User: The target is protease synthase and sporulation negative regulatory protein PAI 1 from Mucilaginibacter, or possibly one domain of it.

Target sequence: MVTIRKCNADDIPLVLDLAIKSYRETYEYLWDDRGDAYVSRFYSKEILEREIAMQGVSYFLVYTDGGAAGYFKTTENTLAPGENKDSLEIDKIYFLSQFKRKGIGKQVMLFIENLARVQHKTQLWLKVMDSSTAIPFYRAHGFTPVKSTRLDYPHMKDEFRVILTFTRRLNVLSSP

Starting minibinder sequence: SSKRARLKLVNIDLTKEEIKESALELARYLKGDSSSSVSDSGDSITVTSSDSDDDDSLSVTFTSLGDGSYEIIIELNSN

Structure prediction before any mutation:
Amino acid sequence: MVTIRKCNADDIPLVLDLAIKSYRETYEYLWDDRGDAYVSRFYSKEILEREIAMQGVSYFLVYTDGGAAGYFKTTENTLAPGENKDSLEIDKIYFLSQFKRKGIGKQVMLFIENLARVQHKTQLWLKVMDSSTAIPFYRAHGFTPVKSTRLDYPHMKDEFRVILTFTRRLNVLSSP
Amino acid sequence: SSKRARLKLVNIDLTKEEIKESALELARYLKGDSSSSVSDSGDSITVTSSDSDDDDSLSVTFTSLGDGSYEIIIELNSN
């Protein structure tokens, strides 16, 4: 059984811990400093406090029978490529490595798609590093790449600076 | 025979209208037809979707658990 909990401020310590651990497991390889500067800059209690209080920004914890498996973040009506005002961004979606093999991502994606439709969104979108092993998962869920961007962060390895923007229209029903 | 999936939602405030819309959209996405019926029993909302050319039926049930959480049950029934 998968349980999805919308976070409030009491959840911040767990979200922060999961966010730091899952980021390092997923993306440490991008960085000369193992991501330490990036994580120190962008993963803080203060950022989470602000974002959880923002209208249109939502954090969610994901549980299984084995415990807290990961988290995800959605943001309403960000500027997606092309059609931009009725979109839901999947800003973060991360699972600890021991939980990645159990179909949890599929159930989370089903929830996100349904949330977007209830909110009357016509588009999902996300950004993913071009080196990510998650790309086949997004393609299987109807996402297609529409833009590539070269990132300019300190300590990022030169061969890993490309991020892709993926989109999916919600008015097109696809079943695997 | 039947196949069943279960998901639990916690701290997600849903109006009755949002629950009906969510169940209808899930049924349409998963079954791909527009022939649906809605049943409202107070604590739960069930959408059943079927195609007259197909023995399969799909139901999506949202049940309030009374503690501010919901259970979603998706059932595919085949003859």

Expert: Every structure and every verdict on binding here comes from computed prediction rather than measurement.

User: The binder's Leu7, in its first strand, rests against target Val2 and Ile4. What consequence does Leu7Gln have for binding?

Expert: Binding is predicted to become much weaker than in the starting design. No reliable bound structure emerges, so the new contacts are unknown. A likely reason is that a polar amide is a poor replacement for leucine against two hydrophobic side chains.

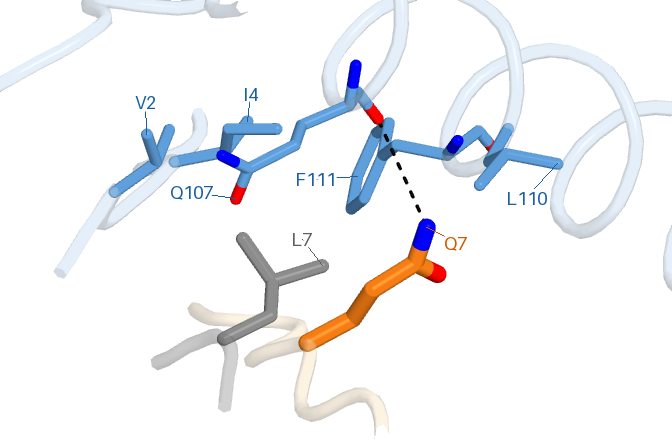
Leu7Gln near target Val2, Ile4 and Phe111, with the old side chain in gray, the new one in orange and target residues in blue. Each close-up shows one of several predicted models, with close polar atoms joined by dashes; the text goes by what most predictions agree on, which may be fewer bonds.

User: Binder Lys8 forms backbone hydrogen bonds with target Val2 and Ile4 and touches Thr3. Would Lys8Arg hurt the binder's grip?

Expert: Yes, it is expected to weaken binding. Arginine keeps the positive charge, the backbone bonds and the contact with Thr3, so the contacts do not explain the loss. Its bulkier tip may suit this spot less well.

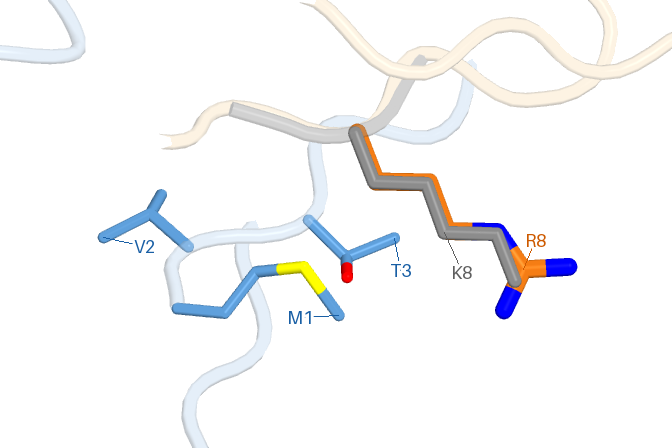
Lys8Arg beside target Met1, Val2 and Thr3.

User: Binder Asn11, in the loop after the first strand, hydrogen-bonds to the backbone of target Lys6. Would Asn11Arg be a gain or a loss?

Expert: A large predicted loss, with no trustworthy placement of the binder. Arginine is probably too long to reproduce asparagine's bond, and it brings a positive charge near target Arg5 and Lys6.

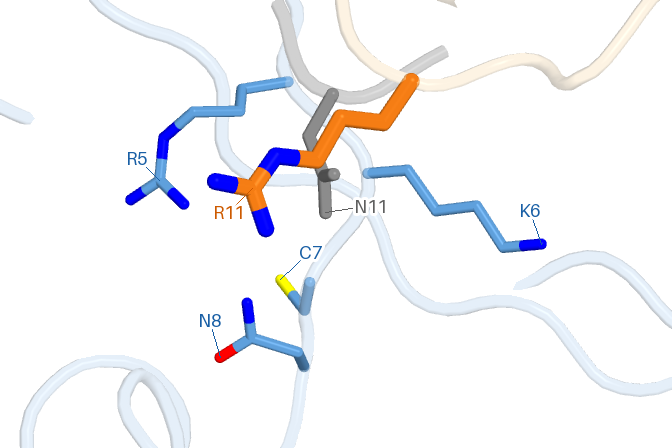
Asn11Arg beside target Arg5, Lys6, Cys7 and Asn8.

User: Back at binder Leu7, which touches target Val2 and Ile4, does the Leu7Phe variant hold on more tightly?

Expert: Seemingly not; its modelled grip loosens, though less than with glutamine. The ring lies against Gln107 and Leu110 on a target helix instead of the two strand residues. This suggests that hydrophobic character helps, but that leucine's shape fits the strand better.

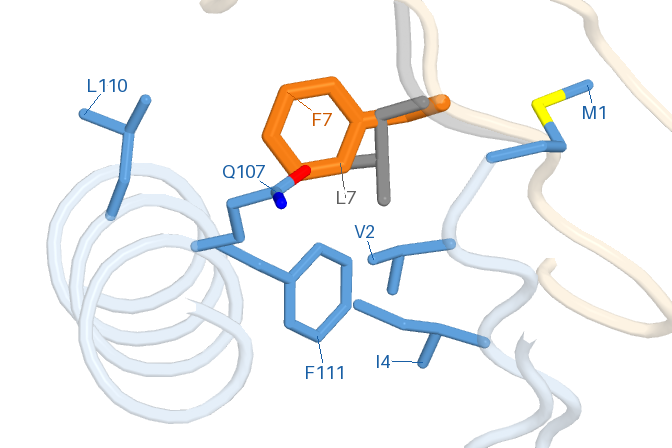
Leu7Phe among target Val2, Ile4, Gln107 and Leu110.

User: How is the favourability of binding affected by Asn11Gln, at the binder residue that bonds to the backbone of target Lys6?

Expert: It goes down sharply in the prediction, and the bound arrangement becomes uncertain. Glutamine offers the same amide with one more carbon and no charge. Since it fares as poorly as arginine, asparagine's short reach is probably what matters.

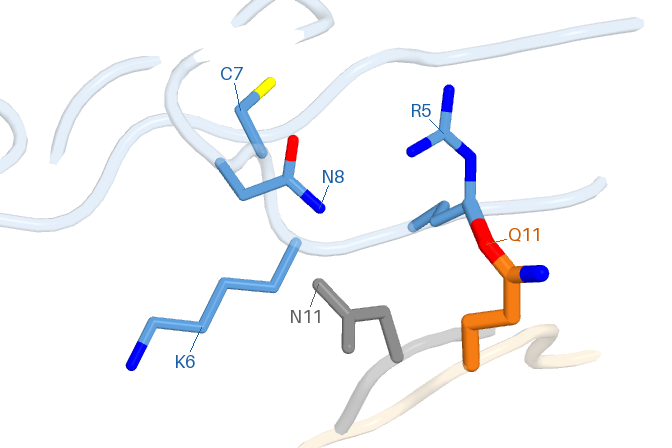
Asn11Gln next to target residues Arg5 through Asn8.

User: Binder Ile12, in the same loop, sits against target Phe60 and Phe111. How would you describe the impact of Ile12Pro?

Expert: Strongly negative, most likely, as no dependable complex is predicted. Proline has less reach toward the two aromatic rings and restricts the backbone, which might also disturb the bond made by neighbouring binder Asn11.

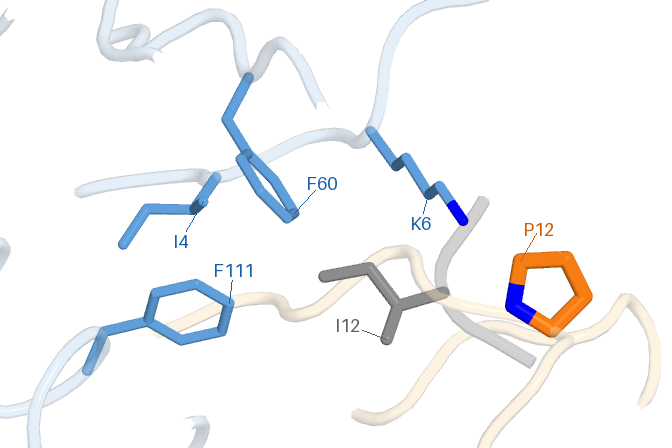
Ile12Pro near target Ile4, Lys6, Phe60 and Phe111.

User: In the binder's first helix, Glu25 lies against target Arg117. What consequence does Glu25Lys have?

Expert: Predicted binding becomes far weaker, and the binder has no convincing position on the target. Putting a positive charge beside arginine plausibly causes repulsion.

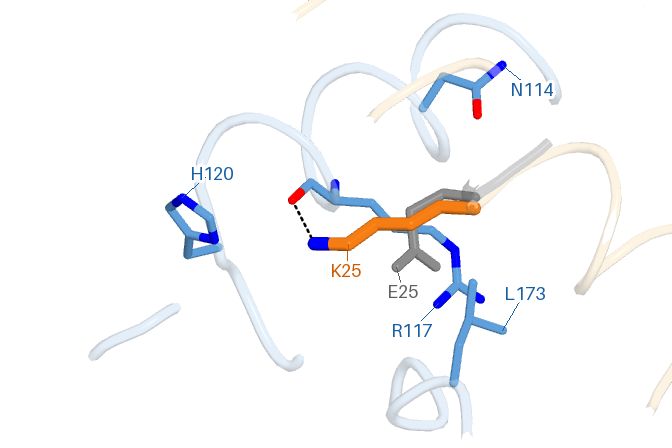
Glu25Lys near target Asn114, Arg117, His120 and Leu173.

User: Binder Glu18, earlier in that helix, contacts target Val118. Would Glu18Thr hurt the grip?

Expert: Yes, it should weaken binding, according to the prediction. Threonine only grazes Val118. Glutamate's longer carbon stretch probably covers the valine better, and threonine is also generally less comfortable in a helix.

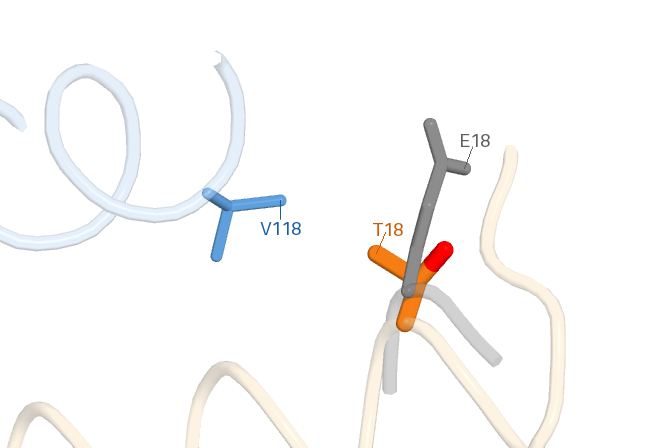
Glu18Thr opposite target Val118.

User: Binder Glu21, also in that helix, only brushes target Arg117, Val118 and His120. Would Glu21Gln be a gain or a loss?

Expert: Neither one; predicted binding is about the same. Glutamine retains just a faint contact with Val118, and the negative charge here appears to contribute little. The starting sequence remains the best design so far.

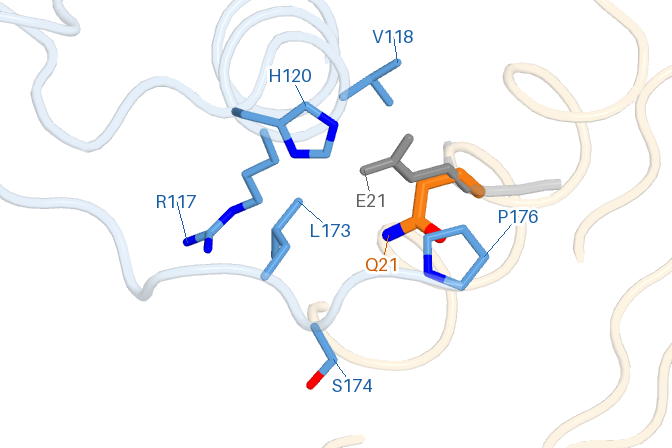
Glu21Gln near target Arg117, Val118 and His120.

User: Returning to binder Glu25, against target Arg117, does the Glu25Leu variant hold on more tightly?

Expert: Seemingly yes; it is predicted to bind better. Leucine keeps the contact with Arg117 and adds one with target Leu173. A nonpolar side chain can lie along arginine's carbon stem while meeting the other leucine, which may be worth more than an opposite charge. This candidate becomes the best design so far, and Glu25Leu is carried forward.

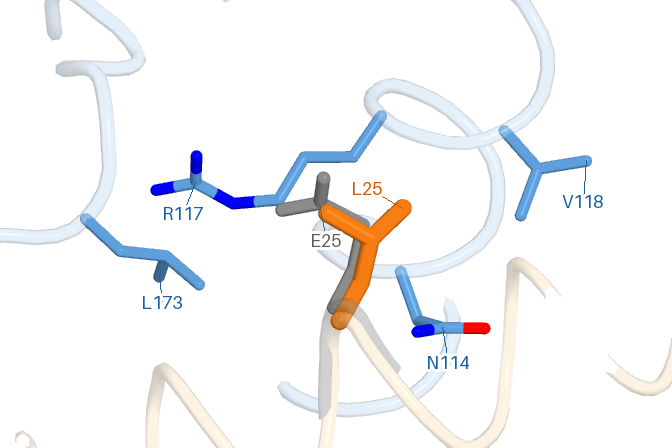
Glu25Leu among target Asn114, Arg117, Val118 and Leu173.

User: Binder Leu9, in the first strand, leans on target Phe111. How does Leu9Val affect the favourability of binding?

Expert: It is computed to fall steeply relative to the best design so far. Valine still touches Phe111, while binder Leu7 now reaches that ring too and binder Ile12 meets target Lys6. These contacts alone do not account for the drop. Perhaps the shorter side chain leaves a gap that its neighbours fill poorly.

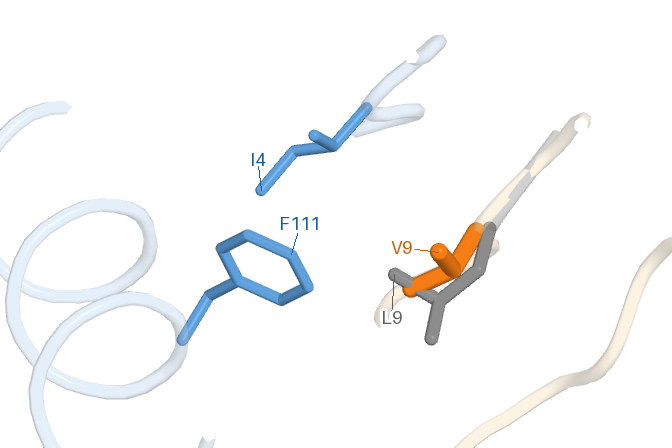
Leu9Val beside target Ile4 and Phe111.

User: Binder Leu25 now contacts target Arg117 and Leu173. How would you describe the impact of Leu25Met?

Expert: Negative, most likely, judging by the prediction. Methionine reaches the same two partners, so the cause is not evident from the contacts. Leucine's branched, less flexible side chain may fit more snugly, and it stays.

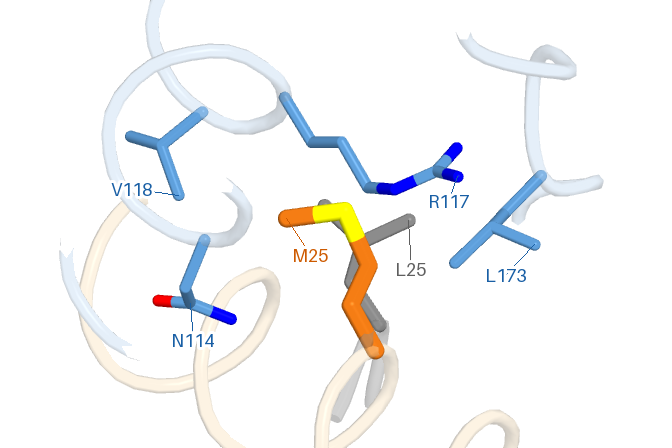
Leu25Met near target Asn114, Arg117, Val118 and Leu173.

User: In the best design so far, binder Lys8 touches target Met1 and Thr3 and makes backbone bonds with Val2 and Ile4. What consequence does Lys8Tyr have?

Expert: Modelled binding becomes weaker. Tyrosine preserves all those interactions, but binder Arg6 loses its contact with target Met1. As with arginine at position 8, a bulkier end may be unwelcome, although that explanation is tentative.

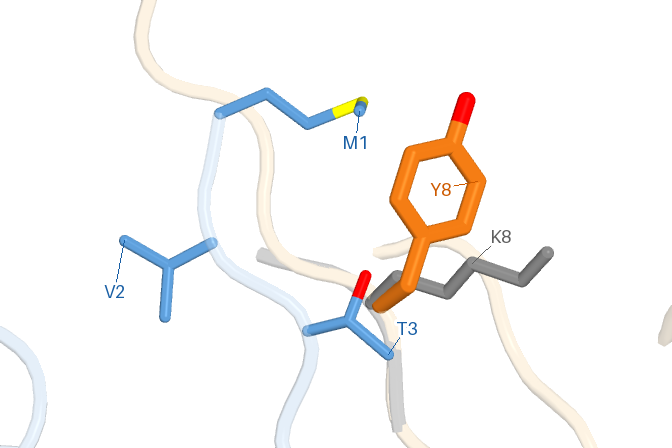
Lys8Tyr alongside target Met1, Val2 and Thr3.

User: Binder Gly68 sits in a loop and has no consistent contact with the target. Would Gly68Lys hurt the grip?

Expert: No, it is predicted to improve it. Lysine makes no lasting target contact either, but binder Glu21 now settles against target Val118. The effect seems indirect, perhaps through loop shape or overall charge, and the contacts cannot establish how. The best design so far now carries Glu25Leu+Gly68Lys.

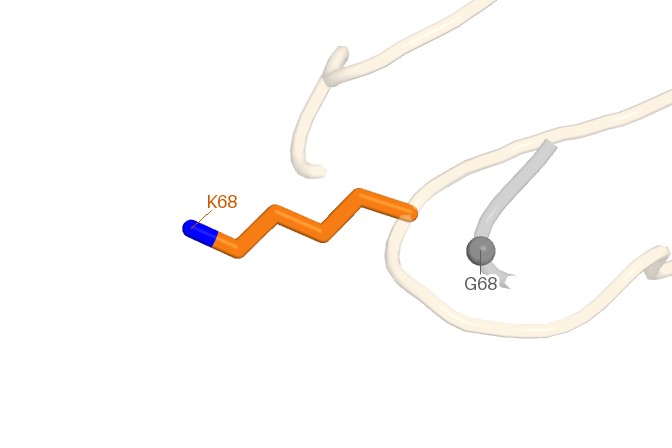
Gly68Lys, with no target residue close enough to be drawn.

User: Binder Leu7 still lies against target Val2 and Ile4. Would Leu7His be a gain or a loss?

Expert: A large loss in predicted binding. The binder shifts on the target, and histidine ends up against Arg117, away from leucine's partners. Together with glutamine and phenylalanine, this suggests that the site tolerates polarity badly and prefers an aliphatic side chain to a ring.

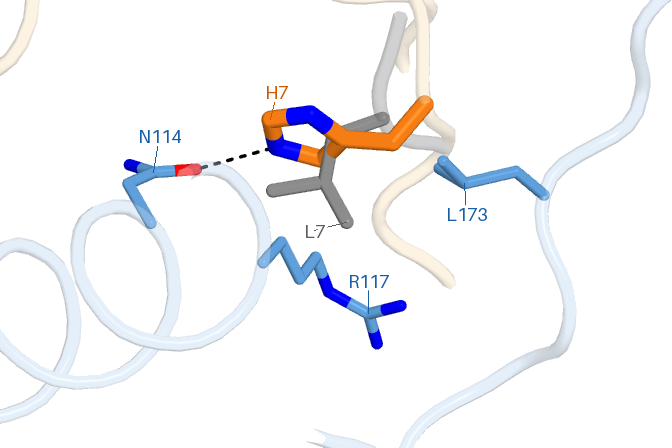
Leu7His with the old binder laid onto the new pose, near target Asn114, Arg117 and Leu173.

User: Binder Tyr29, in the first helix, rests on target Leu110. Does the Tyr29Gly variant hold on more tightly?

Expert: Seemingly not; its predicted grip stays similar. Glycine gives up Leu110 and only skims target Leu173. Binder Leu25 gains a contact with target Val118, while binder Glu21 loses Val118 and binder Arg28 loses Leu173. The ring appears dispensable, possibly because the helix repacks, but the substitution is not carried forward.

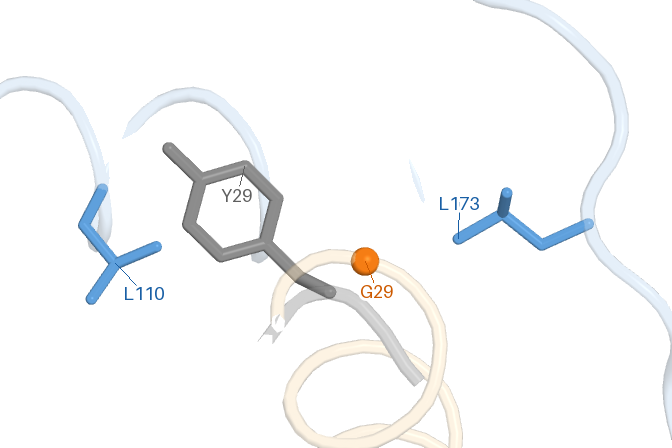
Tyr29Gly near target Leu110 and Leu173.

User: Binder Arg6, in the first strand, touches target Met1. How does Arg6Val affect the favourability of binding?

Expert: It is essentially unaffected in the prediction. Valine also touches Met1, so neither arginine's length nor its charge seems necessary. The best design so far keeps Arg6.

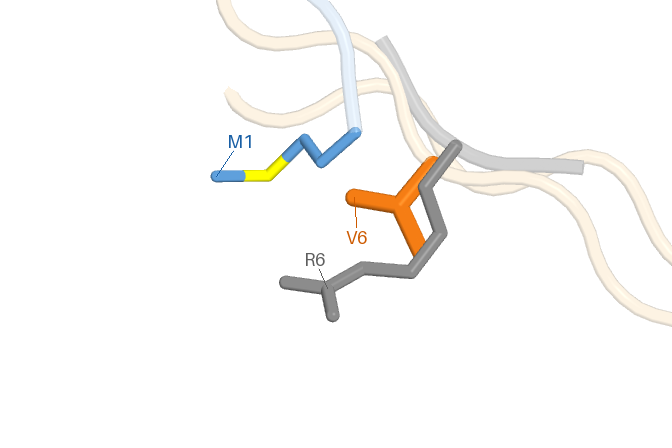
Arg6Val beside target Met1.

User: Which design is best overall, and what does this target want from a binder?

Expert: The best is Glu25Leu+Gly68Lys, which is predicted to bind far better than the start and has a confidently modelled interface.

Final sequence: SSKRARLKLVNIDLTKEEIKESALLLARYLKGDSSSSVSDSGDSITVTSSDSDDDDSLSVTFTSLGDKSYEIIIELNSN

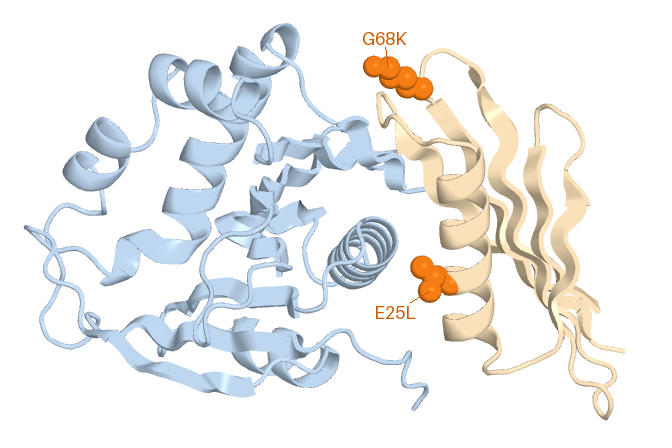
The whole final complex, with the target in pale blue, the binder in pale orange and the side chains that differ from the start as orange spheres.

The predictions favor a binder strand paired with the target's first strand, through backbone bonds from binder Lys8 and Val10 to target Val2, Ile4 and Lys6. They favor aliphatic side chains of the right size along it: binder Leu7 against target Val2 and Ile4, and binder Leu9 and Ile12 against target Phe111. Binder position 11 does best with the short amide of asparagine, which bonds to the backbone of target Lys6, and position 8 prefers lysine to arginine or tyrosine.

Against the target's helix, they favor leucine at binder position 25 beside target Arg117, and the reach of binder Glu18 to target Val118. Binder Ser22 hydrogen-bonds to target Asn114 and binder Leu26 lies against target Leu110 and Asn114, though neither is tested by substitution. Binder positions 6, 21 and 29 each tolerate the one change tried, and Lys68 is favored without a steady contact of its own.

On the binder, the predictions argue against polar or aromatic residues at position 7, a shorter side chain at 9 or 18, a longer one at 11, proline at 12 and a positive charge at 25.